# Nanobody swaps at the surface of a phage head-tail connector protein

A lone tryptophan sits beside a stretch of hydrophobic side chains and glutamates on the target, a phage gp6-like head-tail connector protein from Enterobacterales. Every structure described here is computed, as is every outcome for binding, and none is measured.

Target sequence: MIPSLEELRIQCRIDSDNTDEDALLELYVSAAREEAEQFLNRRLYDDPVPDDDPTGIVINSSIKLRVMQLVNFWYDNREQPEVVPDFFFNGIRNYRLQPGT

Starting nanobody (VHH): QVQLVESGGGLVQPGRSLRLSCAASGYSGSFRIMAWYRQAPGKQRELVASITLYGTTNYADSVKGRFTISRDNGKNTVYLQMNSLKPEDTAVYYCNVGGSSYWGQGTQVTVSS

Folding the sequences together gives this model.
């Protein structure tokens, strides 16, 4: 899954061989990807977009970065369990599927 | 402040079923992640199942196919349907929200003949 657990450990400053919190990181990345999907009105795919979901998007470097940053934000702020900072939405807004007129 | 109240535990024979419930309060919106953990005596607390606000689920390998997590977003309530229970499932079960530091008292599940 993109981002990988290894990348998420780096982002959260967890030692590369310390897997004690991998289950928590998996929770966070799953939720952060869903936040992106809901905001973009598109499914995220690692590669490629399936033929039966043409409005999907491959997770690009910009979306990946914001997902990683959101995971780190939650990791550092466990007393505020459901805050999603504005940087997340602002960083991916250009990929949003615009509603029809 | 977030408050978590688990219920539905008990003593059951192997192969039977239990349904756990957890009500979460102290937050005006819906929690994006709700999860069940368990802790057996002498072991670390481990993730059992999680569900996101939009219904994406994840399960520990040891419970896949036997346990089902679900949620009621309107009530901030998460459920764990535990089927085909084994002695290895014996633990205190805790719910958690958002990967937070908030924990309830848990509910005991004991699987013994």
């Amino acid at each position: 899954m993109i981002p990988s657990l290894e990348e998420l450990r780096i982002q959260c400053r967890i030692d590369s061989d310390n897997t004690d919190e991998d289950a928590l990181l998996e929770l966070y990345v799953s939720a952060a990807r869903e936040e992106a999907e809901q905001f973009l009105n598109r499914r995220l795919y690692d590669d490629p977009v399936p033929d039966d979901d043409p409005t999907g998007i491959v997770i690009n470097s910009s979306i990946k970065l914001r997902v990683m940053q959101l995971v780190n934000f939650w990791y550092d702020n466990r007393e505020q369990p459901e805050v999603v900072p504005d940087f997340f939405f602002n960083g991916i807004r250009n990929y949003r599927l615009q509603p029809g007129t | 402040q977030v408050q978590l109240v688990e219920s539905g535990g008990g003593l059951v024979q192997p192969g039977r079923s239990l349904r756990l419930s957890c009500a979460a309060s102290g937050y005006s919106g819906s929690f994006r992640i709700m999860a069940w953990y368990r802790q057996a005596p002498g072991k670390q607390r481990e993730l059992v199942a999680s569900i996101t606000l939009y219904g994406t689920t994840n399960y520990a390998d040891s419970v896949k196919g036997r346990f089902t997590i679900s949620r009621d977003n309107g009530k901030n309530t998460v459920y764990l349907q535990m089927n085909s229970l084994k002695p290895e499932d014996t633990a205190v079960y805790y719910c958690n929200v958002g990967g937070s530091s908030y924990w309830g008292q848990g509910t005991q599940v004991t699987v013994s003949s």

Numbering runs sequentially along each chain and follows no antibody scheme. At the start, the binder's CDR1 loop reaches from target Leu27 to Glu82, CDR2 meets target Glu34, and CDR3 lies by target Tyr28, Glu79 and Pro81. Each trial modifies, and is compared with, the best design so far, called the parent sequence.

## Trial 1: Tyr27Met

Binder Tyr27, in CDR1, rests against target Glu82. Swapping it for methionine leaves predicted binding about the same, and the parent sequence stays. Met27 keeps the contact, which apparently needs no aromatic ring.

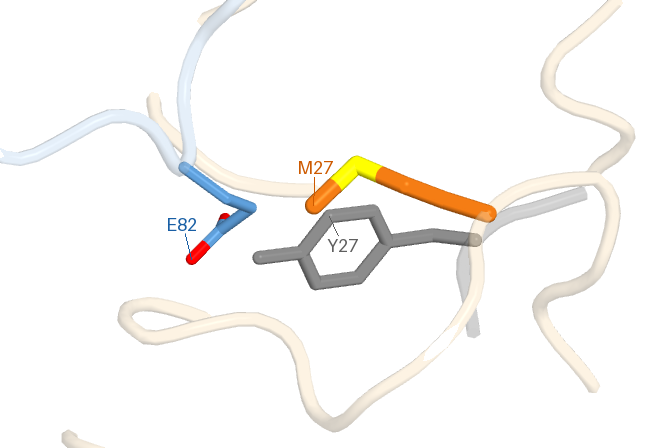
Tyr27Met beside target Glu82, with the old side chain in gray, the new one in orange and the target in blue. Here and below, any dashes link polar atoms that lie close in one sampled model; some don't hold up in repeat predictions, and the text doesn't count them.

## Trial 2: Gly98Ile

Binder Gly98, in CDR3, only grazes target Tyr28, Pro81 and Glu82. Isoleucine here is predicted to weaken binding and is dropped. No reliable pose emerges, but a branched side chain may crowd the target or restrict the loop's backbone.

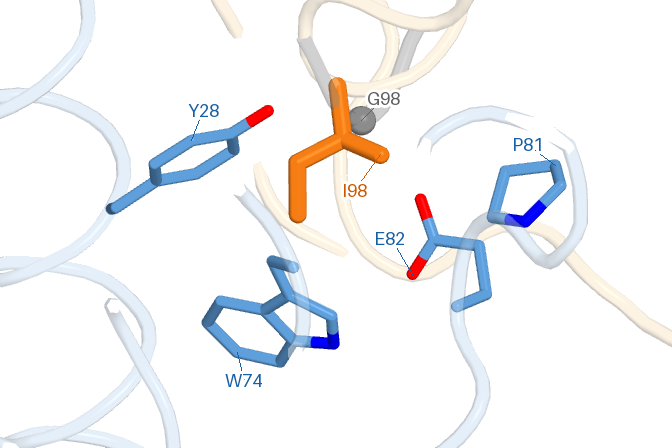
Gly98Ile with target Tyr28, Trp74, Pro81 and Glu82.

## Trial 3: Leu53Asn/Gly98Tyr

Binder Leu53, in CDR2, brushes target Glu34, while Gly98 lies near target Tyr28, Pro81 and Glu82. Together the swaps are predicted to weaken binding greatly, and neither is kept. The complex is too uncertain to read. Bulk at position 98 is again a suspect, although Asn53 may contribute.

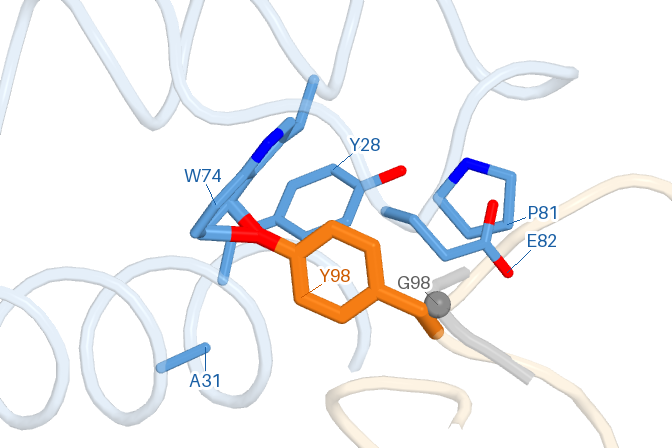
Gly98Tyr among target Tyr28, Ala31, Trp74, Pro81 and Glu82.

## Trial 4: Thr52Lys

In CDR2, binder Thr52 lies against target Glu34 and hydrogen-bonds to it. With lysine, predicted binding is essentially unchanged, so threonine stays. Lys52 contacts target Ser30 and Ala31, forming no salt bridge with Glu34. The backbone of binder Gly55 bonds to that glutamate instead, while binder Arg32 loses its salt bridge to target Glu82, so gains and losses may cancel.

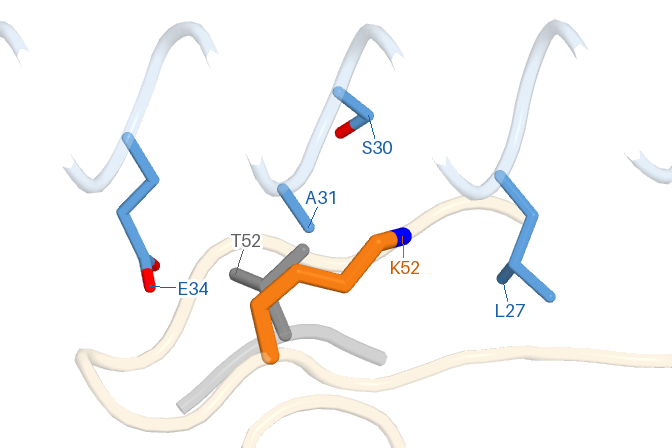
Thr52Lys with target Leu27, Ser30, Ala31 and Glu34.

## Trial 5: Leu53Tyr

Binder Leu53 makes only glancing contact with target Glu34. Tyrosine is predicted neither to strengthen nor to weaken binding appreciably, and is not adopted. Although nearby contacts shift, Tyr53 finds no lasting partner, suggesting that this side chain lies outside the interface.

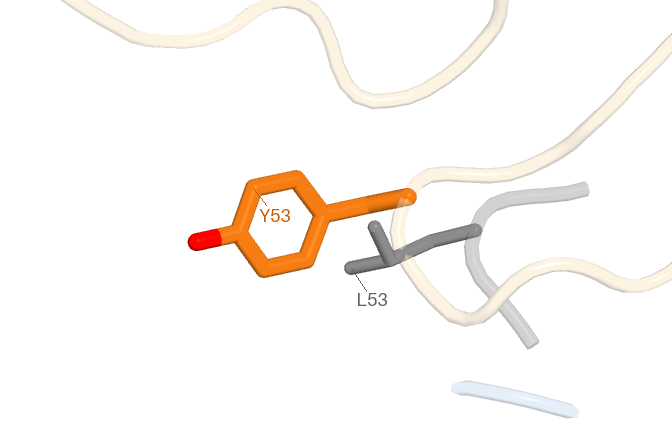
Leu53Tyr, with no target residue near enough to draw.

## Trial 6: Arg32Tyr/Tyr54Asn

Binder Arg32, in CDR1, forms salt bridges with target Glu35 and Glu82, shares backbone hydrogen bonds with the latter and touches Val84. Binder Tyr54, in CDR2, leans on target Glu34 and Gln38. A large weakening of binding is predicted, and the pair is discarded. The variant cannot be placed reliably. Losing a positive charge between glutamates is a plausible cause, but neither swap is tested alone.

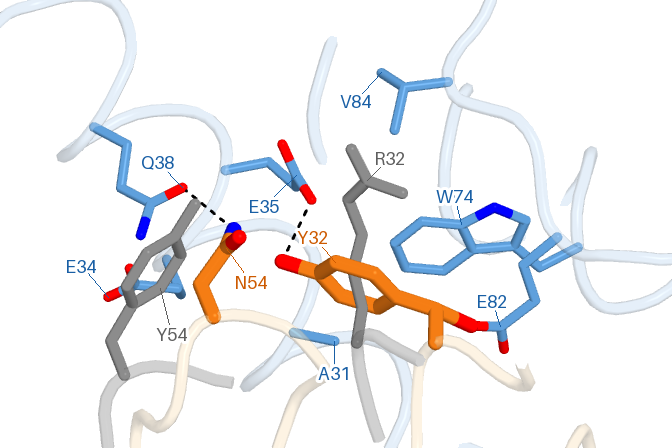
Arg32Tyr/Tyr54Asn with target Ala31, Glu34, Glu35, Gln38, Trp74, Glu82 and Val84.

## Trial 7: Phe31Leu/Tyr54Asp

Binder Phe31, in CDR1, contacts target Glu82, and Tyr54 covers target Glu34 and Gln38. This pair is predicted to weaken binding and is set aside. Without a dependable pose the cause stays open: Asp54 may be repelled by the acidic helix, or the phenylalanine ring may be missed.

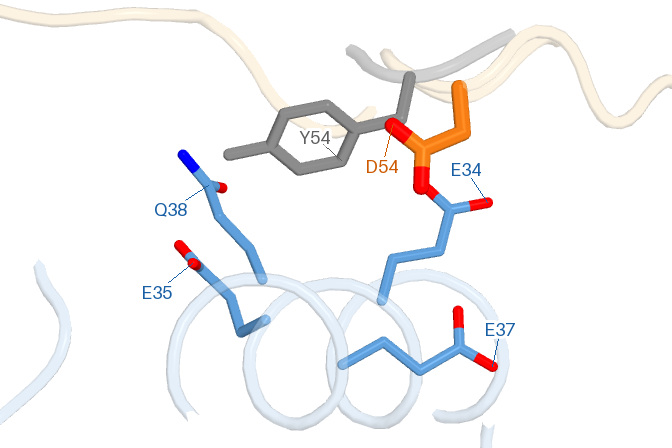
Tyr54Asp near target Glu34, Glu35, Glu37 and Gln38.

## Trial 8: Asn58Asp/Ser101Gly

Binder Asn58, in CDR2, just reaches target Glu26, and Ser101, in CDR3, skims target Arg78 and Glu79. Predicted binding weakens, so the parent sequence stands. The new contacts are uncertain. Asp58 could repel target Glu26, and Gly101 could make CDR3 too flexible.

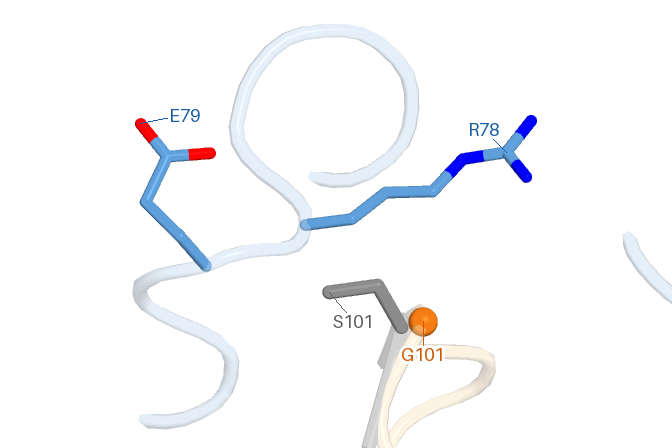
Ser101Gly beside target Arg78 and Glu79.

## Trial 9: Tyr54Leu

The ring of binder Tyr54 lies against target Glu34 and Gln38. Leucine is predicted to strengthen binding greatly, and this variant becomes the parent sequence.

Leu54 retains that packing and adds a hydrogen bond from its backbone to target Glu34. Binder Ser101 now meets target Arg78, with a bond between their backbones, although some packing against target Leu27, Tyr28 and Val84 is lost. The smaller side chain probably lets CDR2 settle where its backbone can reach the glutamate.

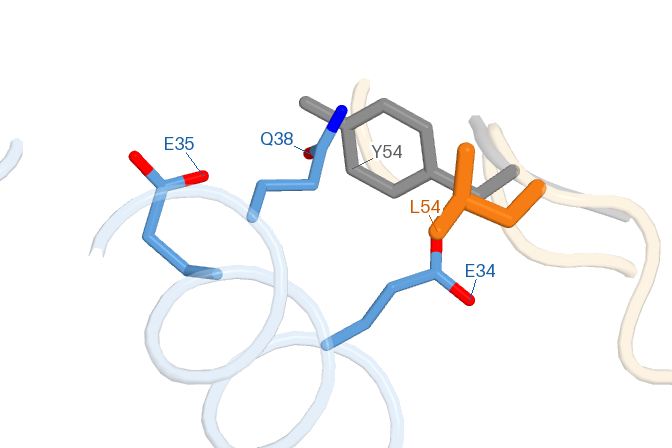
Tyr54Leu with target Glu34, Glu35 and Gln38.

## Trial 10: Gly98Asp

Binder Gly98 now lightly touches target Leu27, Tyr28, Pro81 and Glu82. Aspartate is predicted to weaken binding, and glycine remains. Asp98 presses on target Pro81, while target Glu82 loses its contact with binder Phe31, its salt bridge with binder Arg32 and its bond to that arginine's backbone. An added carboxylate may unsettle this network through repulsion or simple crowding.

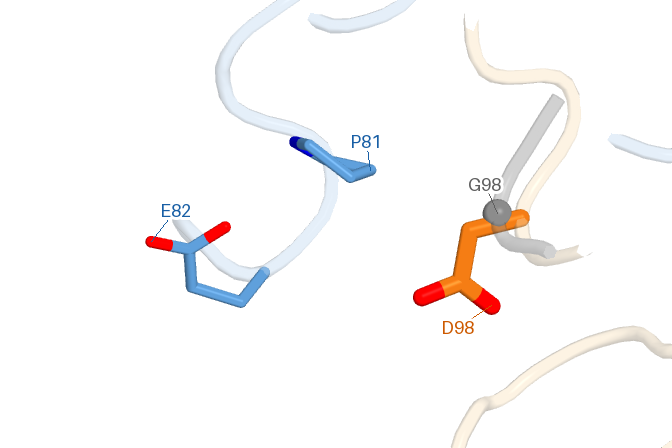
Gly98Asp next to target Pro81 and Glu82.

## Trial 11: Thr52Tyr

Binder Thr52 sits against target Ser30 and Glu34, hydrogen-bonding to the latter. The swap is predicted to weaken binding sharply and is rejected. No trustworthy pose results. Since lysine is tolerated in trial 4, the difficulty may be a rigid ring that cannot bend away from the helix.

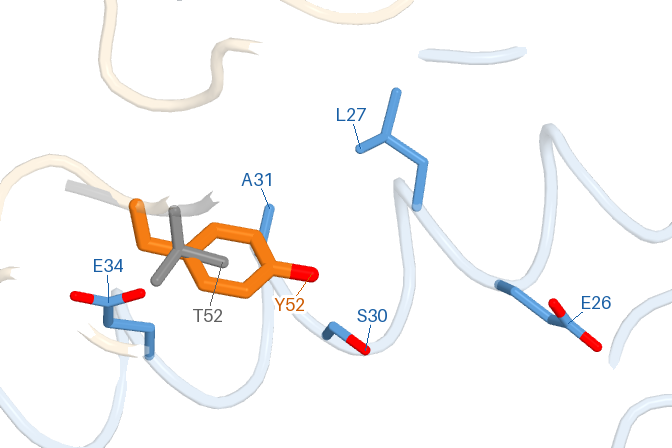
Thr52Tyr with target Glu26, Leu27, Ser30, Ala31 and Glu34.

## Trial 12: Ser30Pro/Ile33Met

In CDR1, binder Ser30 scarcely reaches target Glu82, and Ile33 rests on target Leu27 and Ala31. The pair is predicted to strengthen binding and enters the parent sequence.

Pro30 stays peripheral, whereas Met33 keeps the isoleucine's contacts and extends to target Tyr28 and Trp74. Binder Leu47 and Ser50 gain packing against target Leu24 and Leu27, respectively. Binder Arg32 shifts its packing from target Glu35 to Ala31, and binder Gly99 loses its backbone bond to target Tyr28. Long, unbranched methionine plausibly fills the hydrophobic patch better, but proline may also help by stiffening the loop, and their effects cannot be separated.

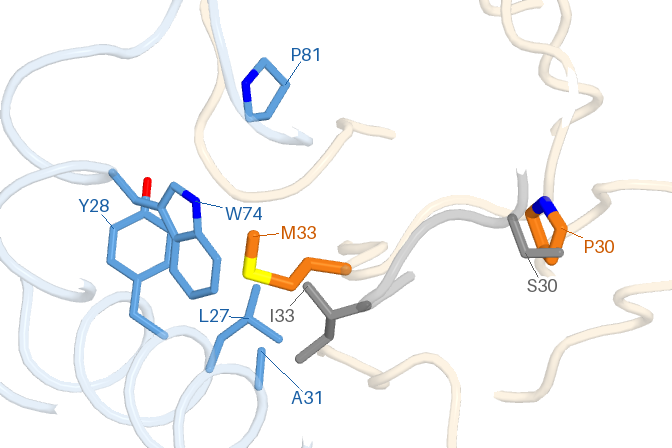
Ser30Pro/Ile33Met with target Leu27, Tyr28, Ala31, Trp74 and Pro81.

## Trial 13: Thr52Asp

Binder Thr52 now contacts target Ser30, Ala31 and Glu34 and still bonds to the glutamate. Much weaker binding is predicted with aspartate, which is not kept. The pose is unresolved, but replacing a hydroxyl donor with a negative charge beside target Glu34 would be expected to cause repulsion.

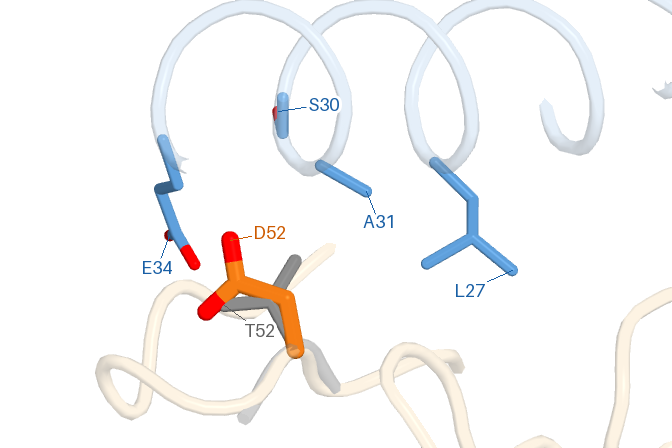
Thr52Asp laid onto the earlier design's pose, with target Leu27, Ser30, Ala31 and Glu34.

## Trial 14: Ile51Ala/Gly98Thr

Binder Ile51, in CDR2, grazes target Leu27, and the Gly98 backbone hydrogen-bonds to target Tyr28. These swaps are predicted to weaken binding greatly, and both are dropped.

Ala51 has no persistent target contact. Thr98 keeps the backbone bond, touches target Pro81 and bonds to Glu82, while binder Leu47 and Val97 lose packing against target Leu24 and Pro81, respectively. The contacts do not explain so large a loss. Strain in CDR3 or poorer internal support for CDR2 might.

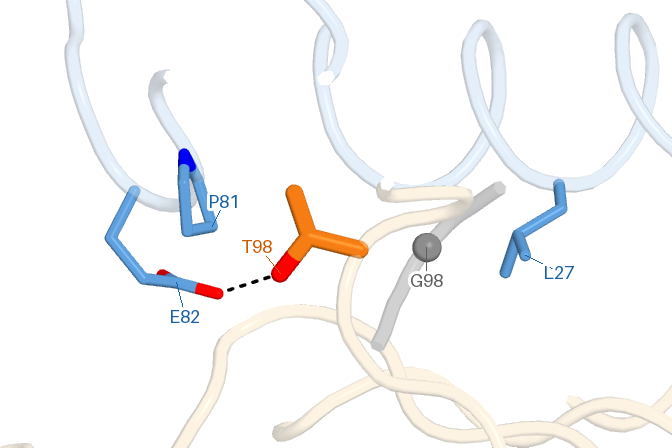
Gly98Thr with target Leu27, Pro81 and Glu82.

## Trial 15: Leu54Arg/Thr56Ile

Binder Leu54 contacts target Glu34 and Gln38, and both its backbone and nearby Thr56 hydrogen-bond to that glutamate. Predicted binding holds roughly level, leaving the parent sequence in place. Arg54 preserves the backbone bond and forms a salt bridge with target Glu37, but also approaches target Arg43, whose like charge may offset the gain. Ile56 packs against target Glu34 without a hydrogen bond.

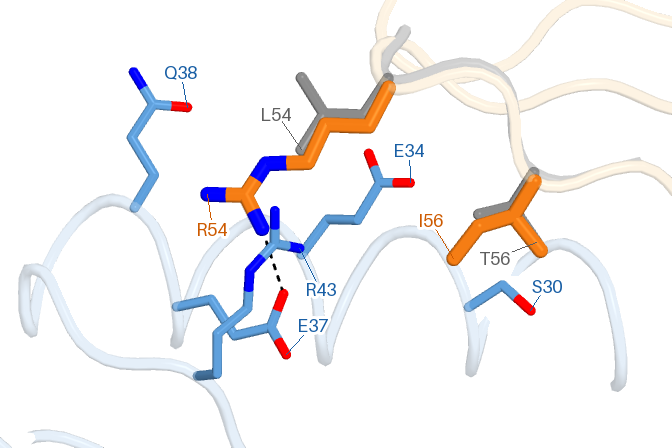
Leu54Arg/Thr56Ile with target Ser30, Glu34, Glu37, Gln38 and Arg43.

## Trial 16: Thr56Gln/Tyr102Gln

Binder Thr56 hydrogen-bonds to target Glu34. Binder Tyr102, in CDR3, lies on target Glu79 and Pro81 and bonds to the backbone of the former. The glutamines are predicted to strengthen binding, and both are carried forward.

Gln56 only brushes target Ser30 and Glu34, and Gln102 has no stable partner. Elsewhere, binder Arg32 gains a bond to the backbone of target Pro81 and packing against Glu82, and binder Met33 reaches that proline. Binder Thr52, Val97 and Gly99 give up contacts with target Glu34, Pro81 and Arg78, respectively. The benefit may be indirect, through a closer fit of CDR1, and cannot be assigned to either swap.

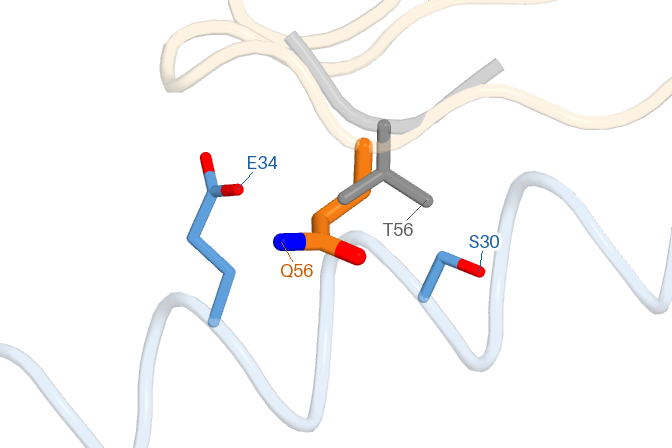
Thr56Gln beside target Ser30 and Glu34.

## Trial 17: Arg32Tyr/Met33Leu

Binder Arg32 bridges target Glu35 and Glu82 and touches Ala31 and Trp74, while binder Met33 spans target Leu27, Tyr28, Ala31, Trp74 and Pro81. Replacing both is predicted to weaken binding severely, so they stay. No credible pose is available. As in trial 6, loss of the arginine is a likely cause, though the shorter reach of leucine may also matter.

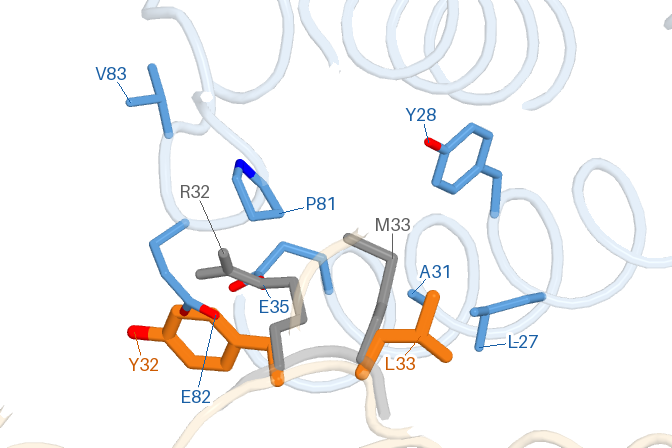
Arg32Tyr/Met33Leu laid onto the earlier design's pose, with target Leu27, Tyr28, Ala31, Glu35, Pro81, Glu82 and Val83.

## Trial 18: Ala35Phe/Gly99Asp

Binder Ala35, in CDR1, just reaches target Leu27, and Gly99, in CDR3, skims target Leu24, Tyr28 and Arg78. Predicted binding weakens greatly, and the variant is discarded. Its placement is uncertain, but either larger side chain may lack room, and Asp99 adds negative charge near target Glu79.

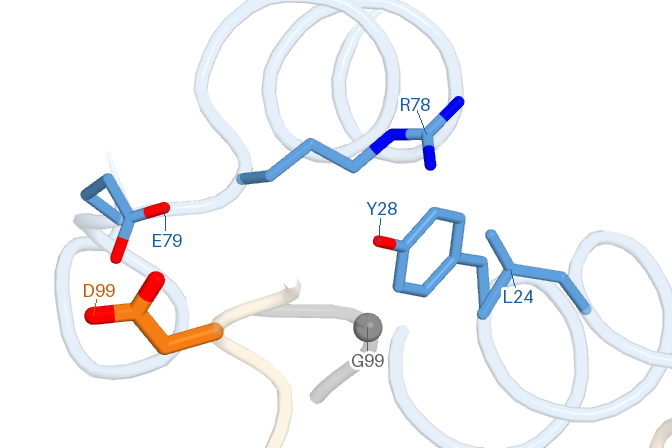
Gly99Asp laid onto the earlier design's pose, with target Leu24, Tyr28, Arg78 and Glu79.

## The final design: Ser30Pro/Ile33Met/Tyr54Leu/Thr56Gln/Tyr102Gln

The best design combines the swaps of trials 9, 12 and 16. It is predicted to bind far more strongly than the starting nanobody, and its interface is modelled with confidence.

Final sequence: QVQLVESGGGLVQPGRSLRLSCAASGYSGPFRMMAWYRQAPGKQRELVASITLLGQTNYADSVKGRFTISRDNGKNTVYLQMNSLKPEDTAVYYCNVGGSSQWGQGTQVTVSS

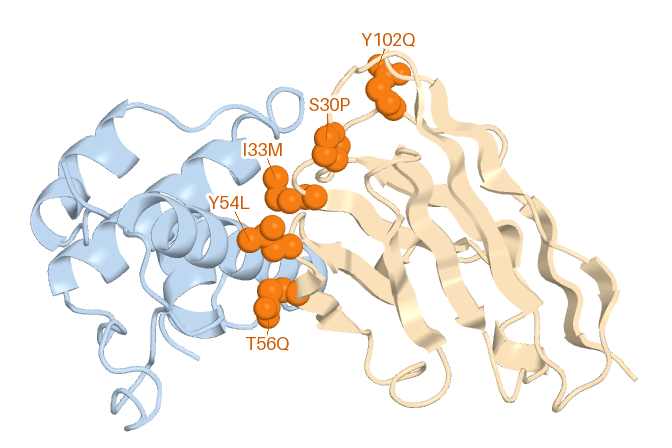
The final complex, with the target in pale blue, the binder in pale orange and the side chains that differ from the start as orange spheres.

## What this target wants from a binder

The predictions favor a CDR1 that pairs positive charge with hydrophobic reach. Arginine at binder position 32 links target Glu35 and Glu82, and a flexible nonpolar residue at 33, here methionine accompanied by Pro30, covers the patch around target Tyr28 and Trp74. Binder Phe31, Leu47 and Ser50 extend the packing.

In CDR2, they favor hydrogen-bond donors around target Glu34, supplied by a small threonine at binder position 52 and the backbone at 53 and 54. Leucine suits position 54 much better than tyrosine. In CDR3, they favor glycine at 98, whose backbone bonds to target Tyr28, with Ser101 bonding to target Glu79. Positions 56 and 102 appear not to need close target contacts.

The predictions argue against aspartate or a bulky ring at 52, and against every side chain tried at 98. On the less direct evidence of paired swaps, they also discourage removing Arg32, enlarging Ala35 together with Gly99, and placing further acidic residues opposite this glutamate-rich surface.